A minibinder on the surface of a Spirochaetales aspartate ammonia-lyase

The surface this binder covers centres on a helix near the start of the target chain, where aromatic and small nonpolar side chains lie between charged ones. Neighbouring loops offer further packing surface and exposed backbone groups. The target is aspartate ammonia-lyase from Spirochaetales, possibly just one domain of it, and the binder is a 71-residue protein with three helices.

Target sequence: MSLSTNASGIAAEFFVAAELVKRGFYVSPTLKNTKAVDILIVDEELQNPLLIQVKASQSKKEWKLTEKAESLVSPKLFYIFYLFNDGDDKSEFHIVPSKDVAAYTKYHHKKYLSQPKKNGEVHKDTSMRVFRDNENKYLNKWDLLKIVRKK

Starting binder: MSKLFSKSQKDLLKQEIFKIRAKEKAEGLKKFAKKNPKEGKLVKKLVIKKINKDKKKTSFENFLIEEVKKV

Predicted structure:
């Protein structure tokens, strides 16, 4: 599948929204020009609103983020990373608390900057960040959306 | 706050939210497809194909397919 980043994101939001509803969440309409949050959900009891950021990747368990991921942290904010992986039967959802995304991106960006390039040069410090879940720590962790996480 | 709603009131609210959200998502795709016809067609086909694989669709999925087919 060779969709652009924008097209991939649009499709992934459909799939994430549909999956959230299957699991009992209310999926609220987005406000116009609100780009900080892709999806607002509320649990079945209408008690616990959560904010969802959706990120898509075509074939790797890695998703591009910006430096804002290091500081955009809330117990109410979760990422759902979608992997297309060449078909509906192989697609994946990785559910990650924003605190975990922040910690991951801080650590790995610092590590990336500390390691020299193949030619010995220093890596540029940019705004790009990456989240990876190659060991499937967050695969299908939908129950995290139903648990109030402590500090 | 949640205990102010009966079960039937929650069900009615759920259906209306789902209708609005389905229309919103389809309108976003329509606008994208106007600017990106080839990719718009691909996304439309992908969304319909993936949702149709669910043997027991939610009402939201049914609303989504209904609206996306209009794109």
């Amino acid at each position: 599948m060779s969709l652009s980043t924008n097209a991939s994101g649009i499709a992934a939001e459909f799939f994430v929204a549909a999956e959230l509803v299957k699991r009992g969440f209310y999926v609220s309409p987005t406000l116009k020009n609100t780009k900080a949050v892709d999806i607002l959900i509320v649990d079945e009891e209408l008690q616990n609103p959560l904010l969802i950021q959706v990120k898509a990747s075509q074939s790797k368990k890695e998703w591009k983020l910006t430096e804002k991921a290091e500081s955009l942290v809330s117990p109410k904010l979760f990422y759902i990373f979608y992997l297309f992986n060449d078909g509906d039967d192989k697609s994946e959802f990785h559910i990650v608390p924003s605190k975990d995304v922040a910690a991951y991106t801080k650590y790995h960006h610092k590590k990336y900057l500390s390691q020299p390039k193949k030619n010995g040069e220093v890596h540029k410090d940019t705004s790009m960040r990456v989240f990876r879940d190659n060991e499937n720590k967050y695969l299908n962790k939908w129950d995290l959306l139903k648990i109030v996480r402590k500090k | 706050m949640s205990k102010l709603f009966s079960k039937s009131q929650k069900d009615l609210l759920k259906q209306e939210i789902f209708k609005i959200r389905a229309k919103e998502k389809a309108e976003g795709l329509k606008k994208f497809a106007k600017k990106n016809p080839k990719e718009g067609k691909l996304v439309k086909k992908l969304v319909i194909k993936k949702i149709n694989k669910d043997k027991k669709k939610t009402s939201f999925e049914n609303f989504l397919i209904e609206e996306v087919k209009k794109v």

Nothing here comes from an assay: all structures and effects on binding are computed. Each candidate is built from, and compared with, the working design, meaning the best one so far. Residues belong to the binder unless assigned to the target.

1. Glu24Gln alters a first-helix glutamate that packs against target Pro29 and Thr30 and hydrogen-bonds to the threonine's side chain and backbone. Relative to the starting design, predicted binding improves, and this becomes the working design. Gln24 keeps the backbone bond, while Arg21 gains contact with target Pro29. A neutral amide may cost less to strip of water than a carboxylate.

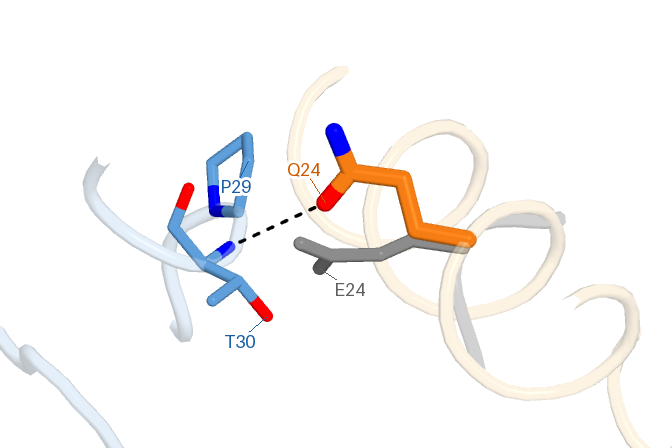
Glu24Gln beside target Pro29 and Thr30, with the old side chain gray, the new one orange and target residues blue. Here and below, any dashes link polar atoms that lie close in one sampled model; a bond that most other predictions lack is treated as absent in the text.

2. Val47Gln replaces a second-helix valine resting on target Ala11, Phe14 and Phe15. The result is predicted to be a far looser binder and is dropped. It cannot be placed reliably on the target, so its contacts are unknown. A longer, polar side chain probably fits poorly in this nonpolar patch.

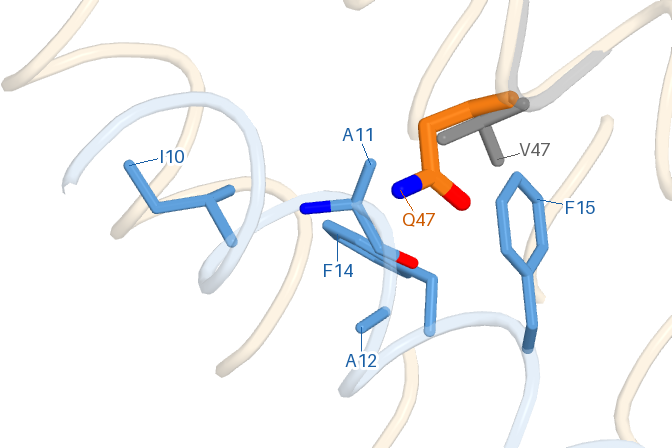
Val47Gln, laid onto the earlier design's pose, near target Ala11, Phe14 and Phe15.

3. Lys50Arg + Glu61Asp + Val68Ile spans the second and third helices. Lys50 contacts target Phe15 and Tyr82 and hydrogen-bonds to target Ser91, Glu61 lies against target Lys22, and Val68 meets target Phe14. Computed affinity appears much lower, and the working design stands. Arg50 hydrogen-bonds to target Tyr82 and Ser91, Ile68 still meets the phenylalanine, and the shorter Asp61 scarcely reaches the lysine. Lys10 also loses its backbone bond to target Tyr26. The loss cannot be assigned to one substitution.

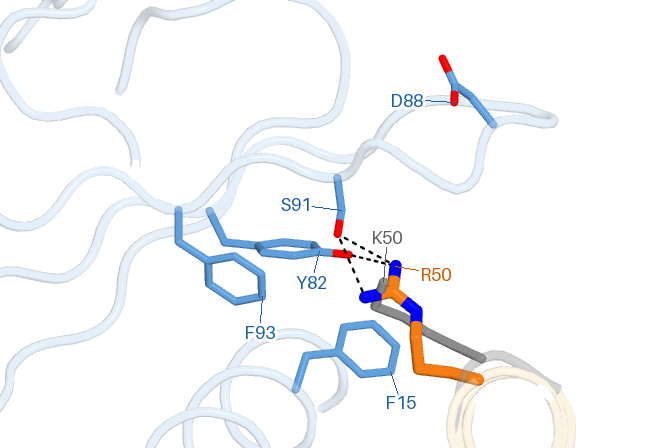
Lys50Arg among target Phe15, Tyr82 and Ser91.

4. Ile17Leu changes a first-helix residue that touches target Ser28. Predicted affinity goes up, and the leucine is carried forward. It now packs against target Tyr26 and Pro29, suggesting that branching farther from the backbone helps it reach the rings on this loop.

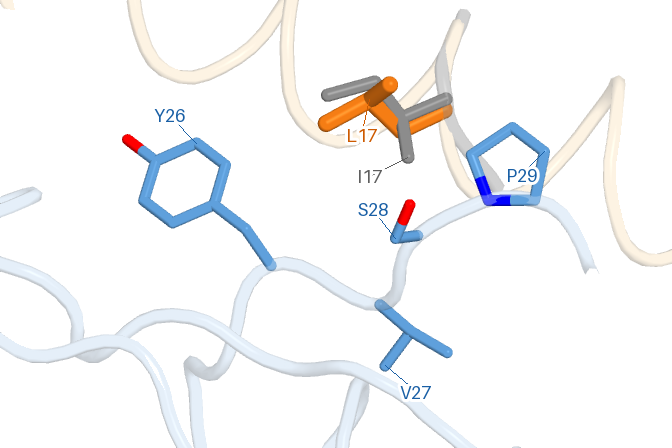
Ile17Leu along the target loop from Tyr26 to Pro29.

5. Leu17Met + Leu42Lys + Lys50Val revisits that leucine, which lies on target Tyr26 and Pro29. In the second helix, Leu42 touches target Met1 and Leu3, and Lys50 contacts target Phe15, Tyr82 and Ser91. Modelled binding strengthens, and all three substitutions enter the working design. Met17 extends along target residues 26 to 29, Lys42 keeps only target Leu3, and Val50 only target Phe15. A flexible methionine may follow the loop better, and valine suits an aromatic neighbour, but their contributions are not separable.

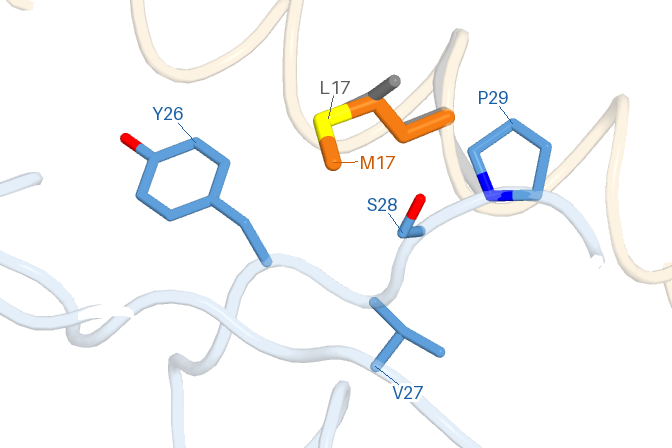
Leu17Met against target Tyr26, Val27, Ser28 and Pro29.

6. Lys14Val shortens a first-helix lysine that contacts target Val21, Gly24 and Tyr26 and hydrogen-bonds to the glycine's backbone. The candidate is predicted to bind about as tightly as the working design, which is kept. Val14 retains only the tyrosine contact. The lost bond may be worth little, or be offset by a new salt bridge between Lys10 and target Glu45.

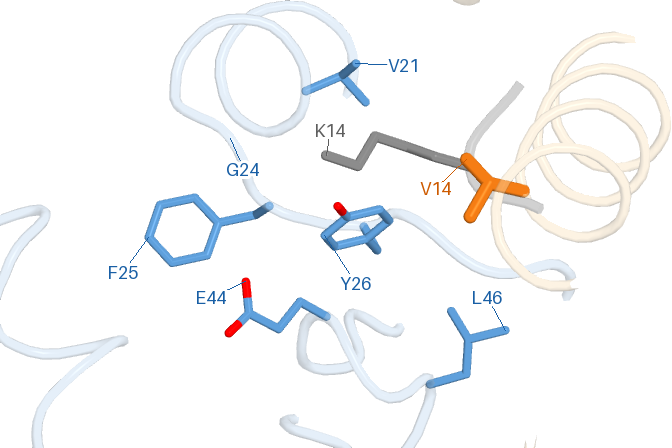
Lys14Val near target Val21, Gly24 and Tyr26.

7. Phe60Leu removes a third-helix ring that packs against target Val21. The variant's computed affinity seems about the same, so Phe60 stays. Leu60 only grazes the valine, and Glu61 loses its salt bridge to target Lys22. Neither contact appears decisive in this setting.

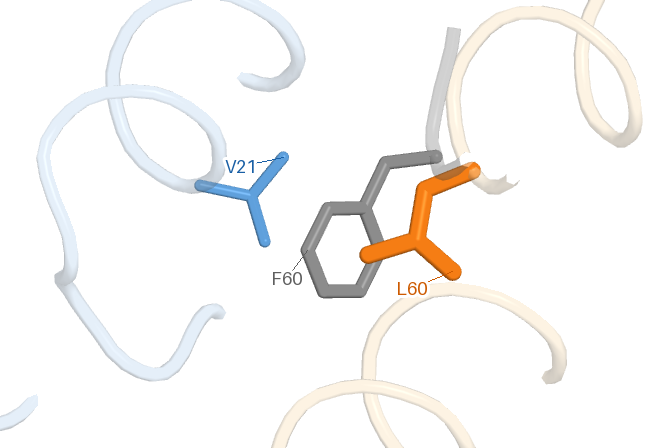
Phe60Leu beside target Val21.

8. Lys14Val + Glu39Gln + Ile51Phe joins the loss of Lys14, with its contacts to target Val21, Gly24 and Tyr26, to two second-helix changes. Glu39 hydrogen-bonds to the side chain and backbone of target Ser4 and touches target Ala7, while Ile51 meets target Phe15. Predicted affinity stays level, and nothing is adopted. Val14 again touches only the tyrosine, Gln39 preserves both bonds and adds target Leu3, and Phe51 spreads over target Phe14, Phe15 and Ala18. The added contacts bring no evident net benefit.

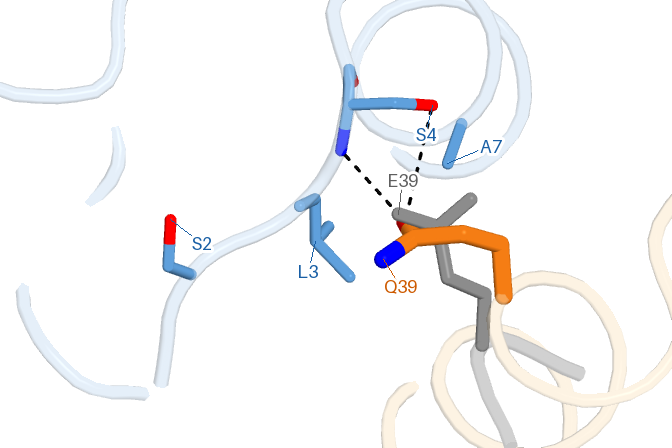
Glu39Gln near target Ser2, Leu3, Ser4 and Ala7.

9. Ile51Phe + Glu61Leu replaces the isoleucine on target Phe15 and the glutamate paired with target Lys22. Relative to the working design, predicted binding persists essentially unchanged, and the pair is set aside. Phe51 again covers target Phe14, Phe15 and Ala18, whereas Leu61 just brushes the alanine. Extra packing may balance the lost salt bridge, or both may matter little.

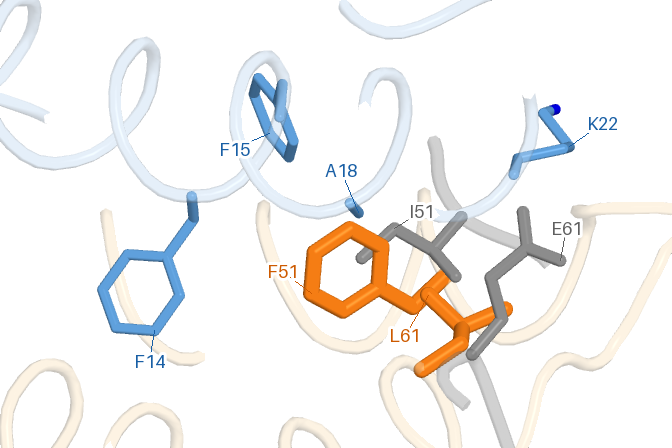
Ile51Phe + Glu61Leu beside target Phe14, Phe15, Ala18 and Lys22.

10. Met1Ile + Gln24Tyr changes the binder's first residue, which skims target Glu45, Leu46 and Gln47, and the glutamine that contacts target Pro29 and Thr30 and hydrogen-bonds to the latter. The resulting binder is expected to hold the target far more loosely and is discarded. Ile1 has no lasting contact, and Tyr24 keeps the proline but loses the threonine bonds. A bulky ring displacing those bonds is the likelier cause, although it is not tested alone.

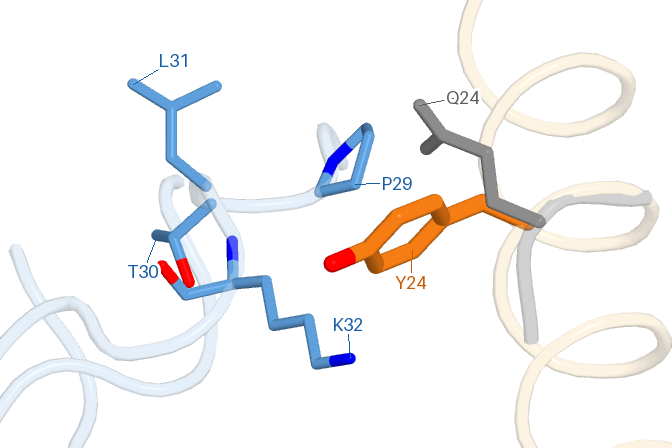
Gln24Tyr beside target Pro29 and Thr30.

11. Phe18Glu puts a charge in place of a first-helix ring lying on target Ala17, Ala18 and Val21. Computed affinity appears lower, and the working design is retained. Glu18 hardly touches the valine, while Phe60 picks up the two alanines. In this background, that shift apparently fails to make up for the lost nonpolar packing.

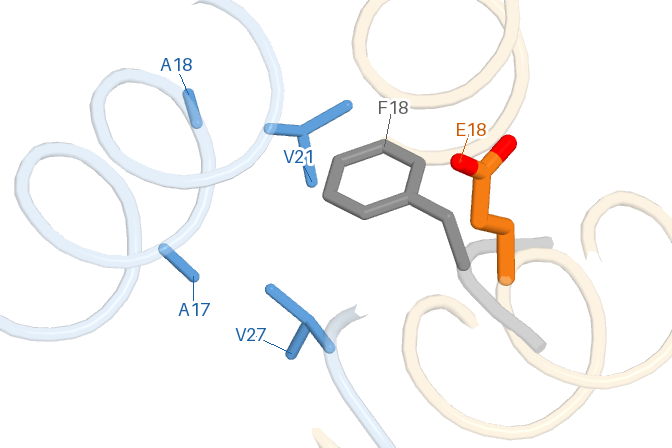
Phe18Glu near target Ala17, Ala18, Val21 and Val27.

12. Ile20Glu + Glu39Gln alters a first-helix isoleucine on target Pro29 and the glutamate hydrogen-bonded to target Ser4. Predicted affinity is flat, and neither substitution is kept. Glu20 still packs on the proline, presumably through its methylene groups, and Gln39 maintains both serine bonds. These contacts seem to tolerate a change of charge.

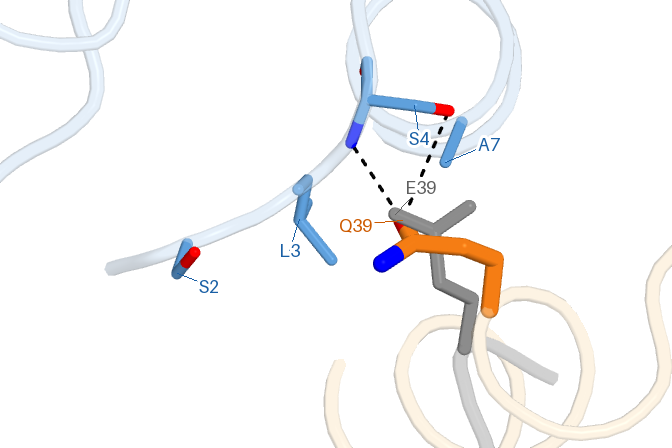
Glu39Gln with target Leu3, Ser4 and Ala7.

13. Leu13Lys + Glu39Gln + Leu64Met touches every helix. Leu13 contacts target Tyr26 and Leu46, Glu39 bonds to target Ser4, and Leu64 rests on target Phe14. Modelled binding remains much as it was, and so does the working design. Lys13 keeps only the leucine, Gln39 preserves the serine bonds, and Met64 adds target Ala18 to the phenylalanine contact. Each replacement probably retains enough of its predecessor's role.

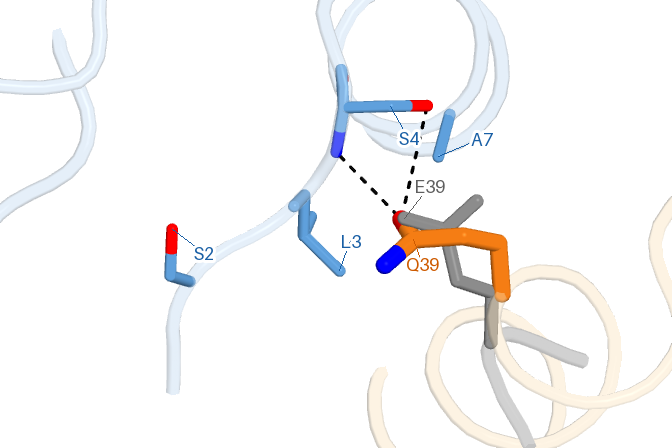
Glu39Gln beside the target's Ser2, Leu3, Ser4 and Ala7.

14. Met1Leu replaces the terminal methionine, only faintly in contact with target Glu45, Leu46 and Gln47. The candidate is predicted to be about as tight a binder as the working design and is not adopted. Leu1 packs against target Leu46, but a contact from a probably mobile chain end may be worth little.

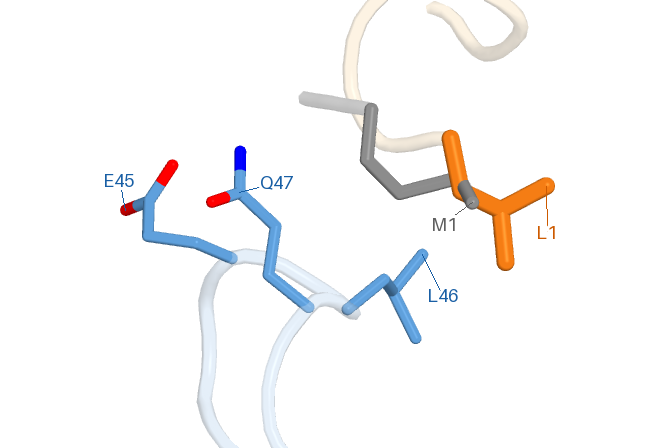
Met1Leu near target Glu45, Leu46 and Gln47.

15. Lys25Arg + Val68Leu enlarges two residues that touch target Phe14; Lys25, in the first helix, also forms a salt bridge with target Glu13. The variant's computed affinity is seemingly far lower, and it is dropped. Arg25 keeps both interactions and adds target Ala17, while Leu68 stays on the phenylalanine. These contacts do not explain the decline. Crowding is possible, and candidate 3 also enlarged Val68, but neither candidate isolates that change.

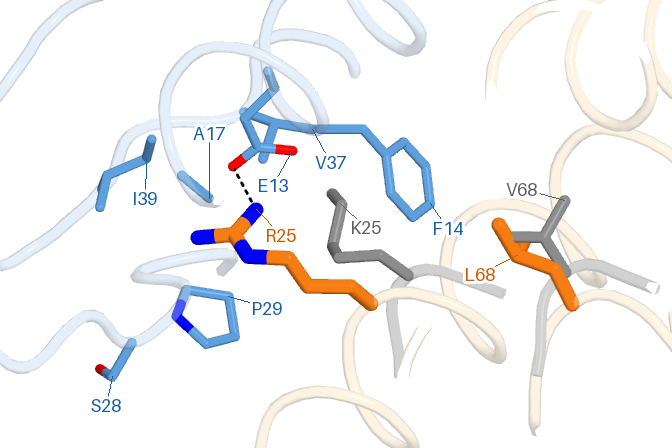
Lys25Arg + Val68Leu near target Glu13, Phe14 and Ala17.

16. Phe18Glu + Arg21Val removes the ring on target Ala17, Ala18 and Val21 together with a first-helix arginine. Arg21 forms a salt bridge with target Glu13, hydrogen-bonds to the backbone of target Ser28 and Asp38, and touches target Pro29 and Ile39. Predicted affinity rises, and this becomes the working design. Glu18 makes only marginal contact, but the binder's Val21 packs along target Val27, Ser28 and Pro29, and Lys25 takes over the backbone bond to target Asp38. Since Phe18Glu alone is unfavourable, Arg21Val accounts for the reversal, at least alongside Glu18. Valine may spare the cost of burying a large charged group while lysine serves its polar partners.

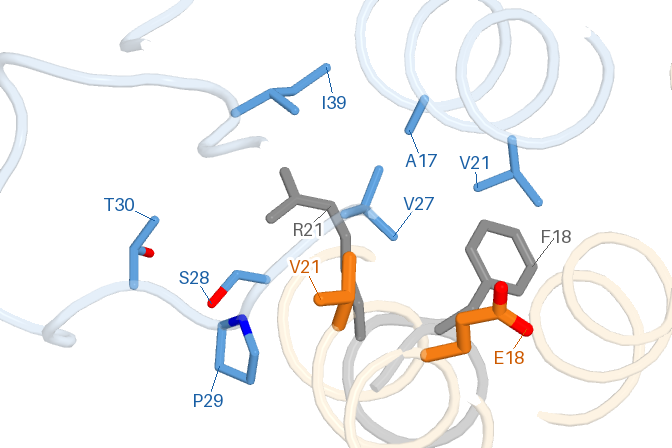
Phe18Glu + Arg21Val near target Val21, Val27, Ser28 and Pro29.

17. Lys10Gln neutralises a first-helix lysine paired with target Glu45. Predicted binding is essentially unchanged, and the lysine stays. Gln10 hydrogen-bonds to the same glutamate, suggesting that a neutral donor suffices at this edge.

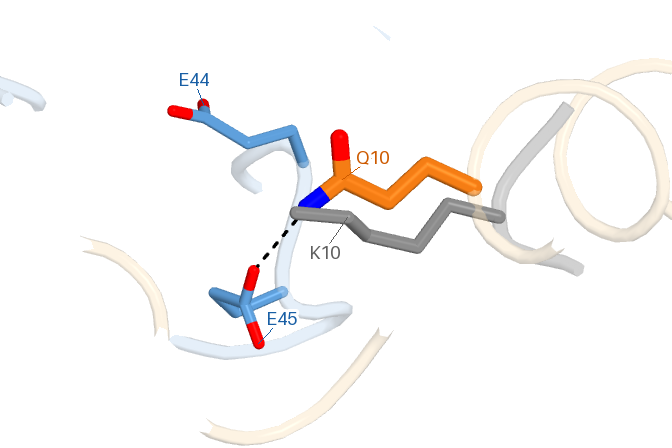
Lys10Gln beside target Glu44 and Glu45.

18. Met1Gln changes a terminal residue that now has no persistent contact with the target. The result is expected to bind about as tightly as the working design, which is kept. Gln1 likewise finds no stable partner, consistent with a position outside the interface.

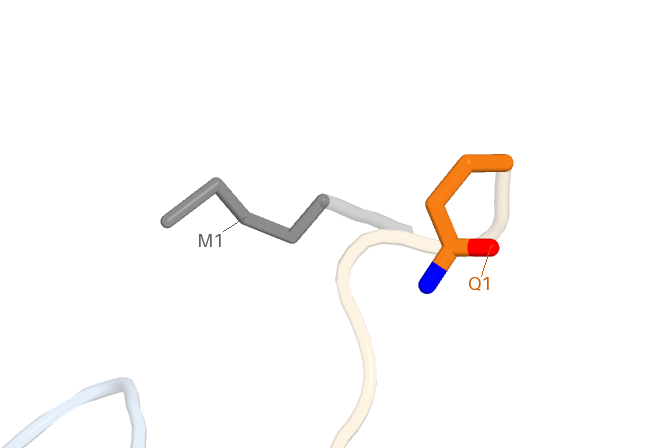
Met1Gln, with the old binder laid onto the new pose and no target residue close enough to draw.

The best design overall is candidate 16, carrying Ile17Met + Phe18Glu + Arg21Val + Glu24Gln + Leu42Lys + Lys50Val. It is predicted to bind far better than the starting design, with a confidently modelled interface.

Final binder: MSKLFSKSQKDLLKQEMEKIVAKQKAEGLKKFAKKNPKEGKKVKKLVIKVINKDKKKTSFENFLIEEVKKV

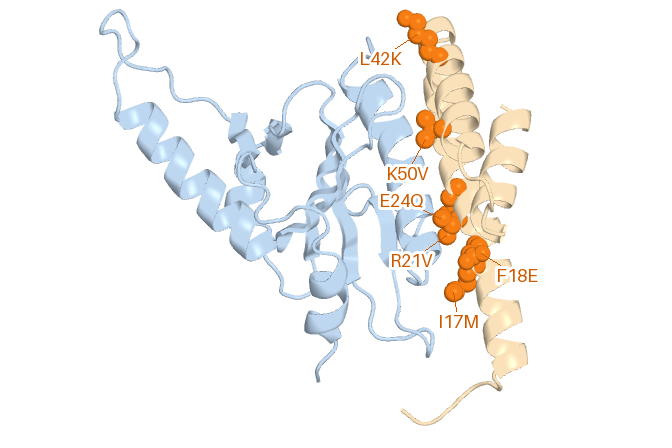
The whole final complex, with the target pale blue, the binder pale orange and side chains that differ from the start as orange spheres.

The predictions favor nonpolar cover for the target's helix. Leu29, Val47, Leu64 and Val68 surround target Phe14; Leu46, Val47 and Val50 meet target Phe15; and Phe32 and Val43 cover the turns around target Ala7. Of these, only position 47 is tested alone, and there valine is strongly preferred to glutamine. Along the target loop from Tyr26 to Thr30, they favor leucine or methionine at 17, compact valine at 21 when Glu18 is present, and glutamine at 24 to bond with the threonine's backbone. Lys25 links target Glu13, Phe14 and Asp38, while either glutamate or glutamine at 39 can engage target Ser4.

Positions 1, 10, 14 and 60 tolerate the single substitutions tried, and extra contacts alone do not ensure a predicted gain. The predictions argue against glutamine at 47 and against Phe18Glu while Arg21 remains. Tyrosine at 24, arginine at 25 or 50, aspartate at 61 and larger side chains at 68 also warrant caution, although the evidence against them comes only from combinations.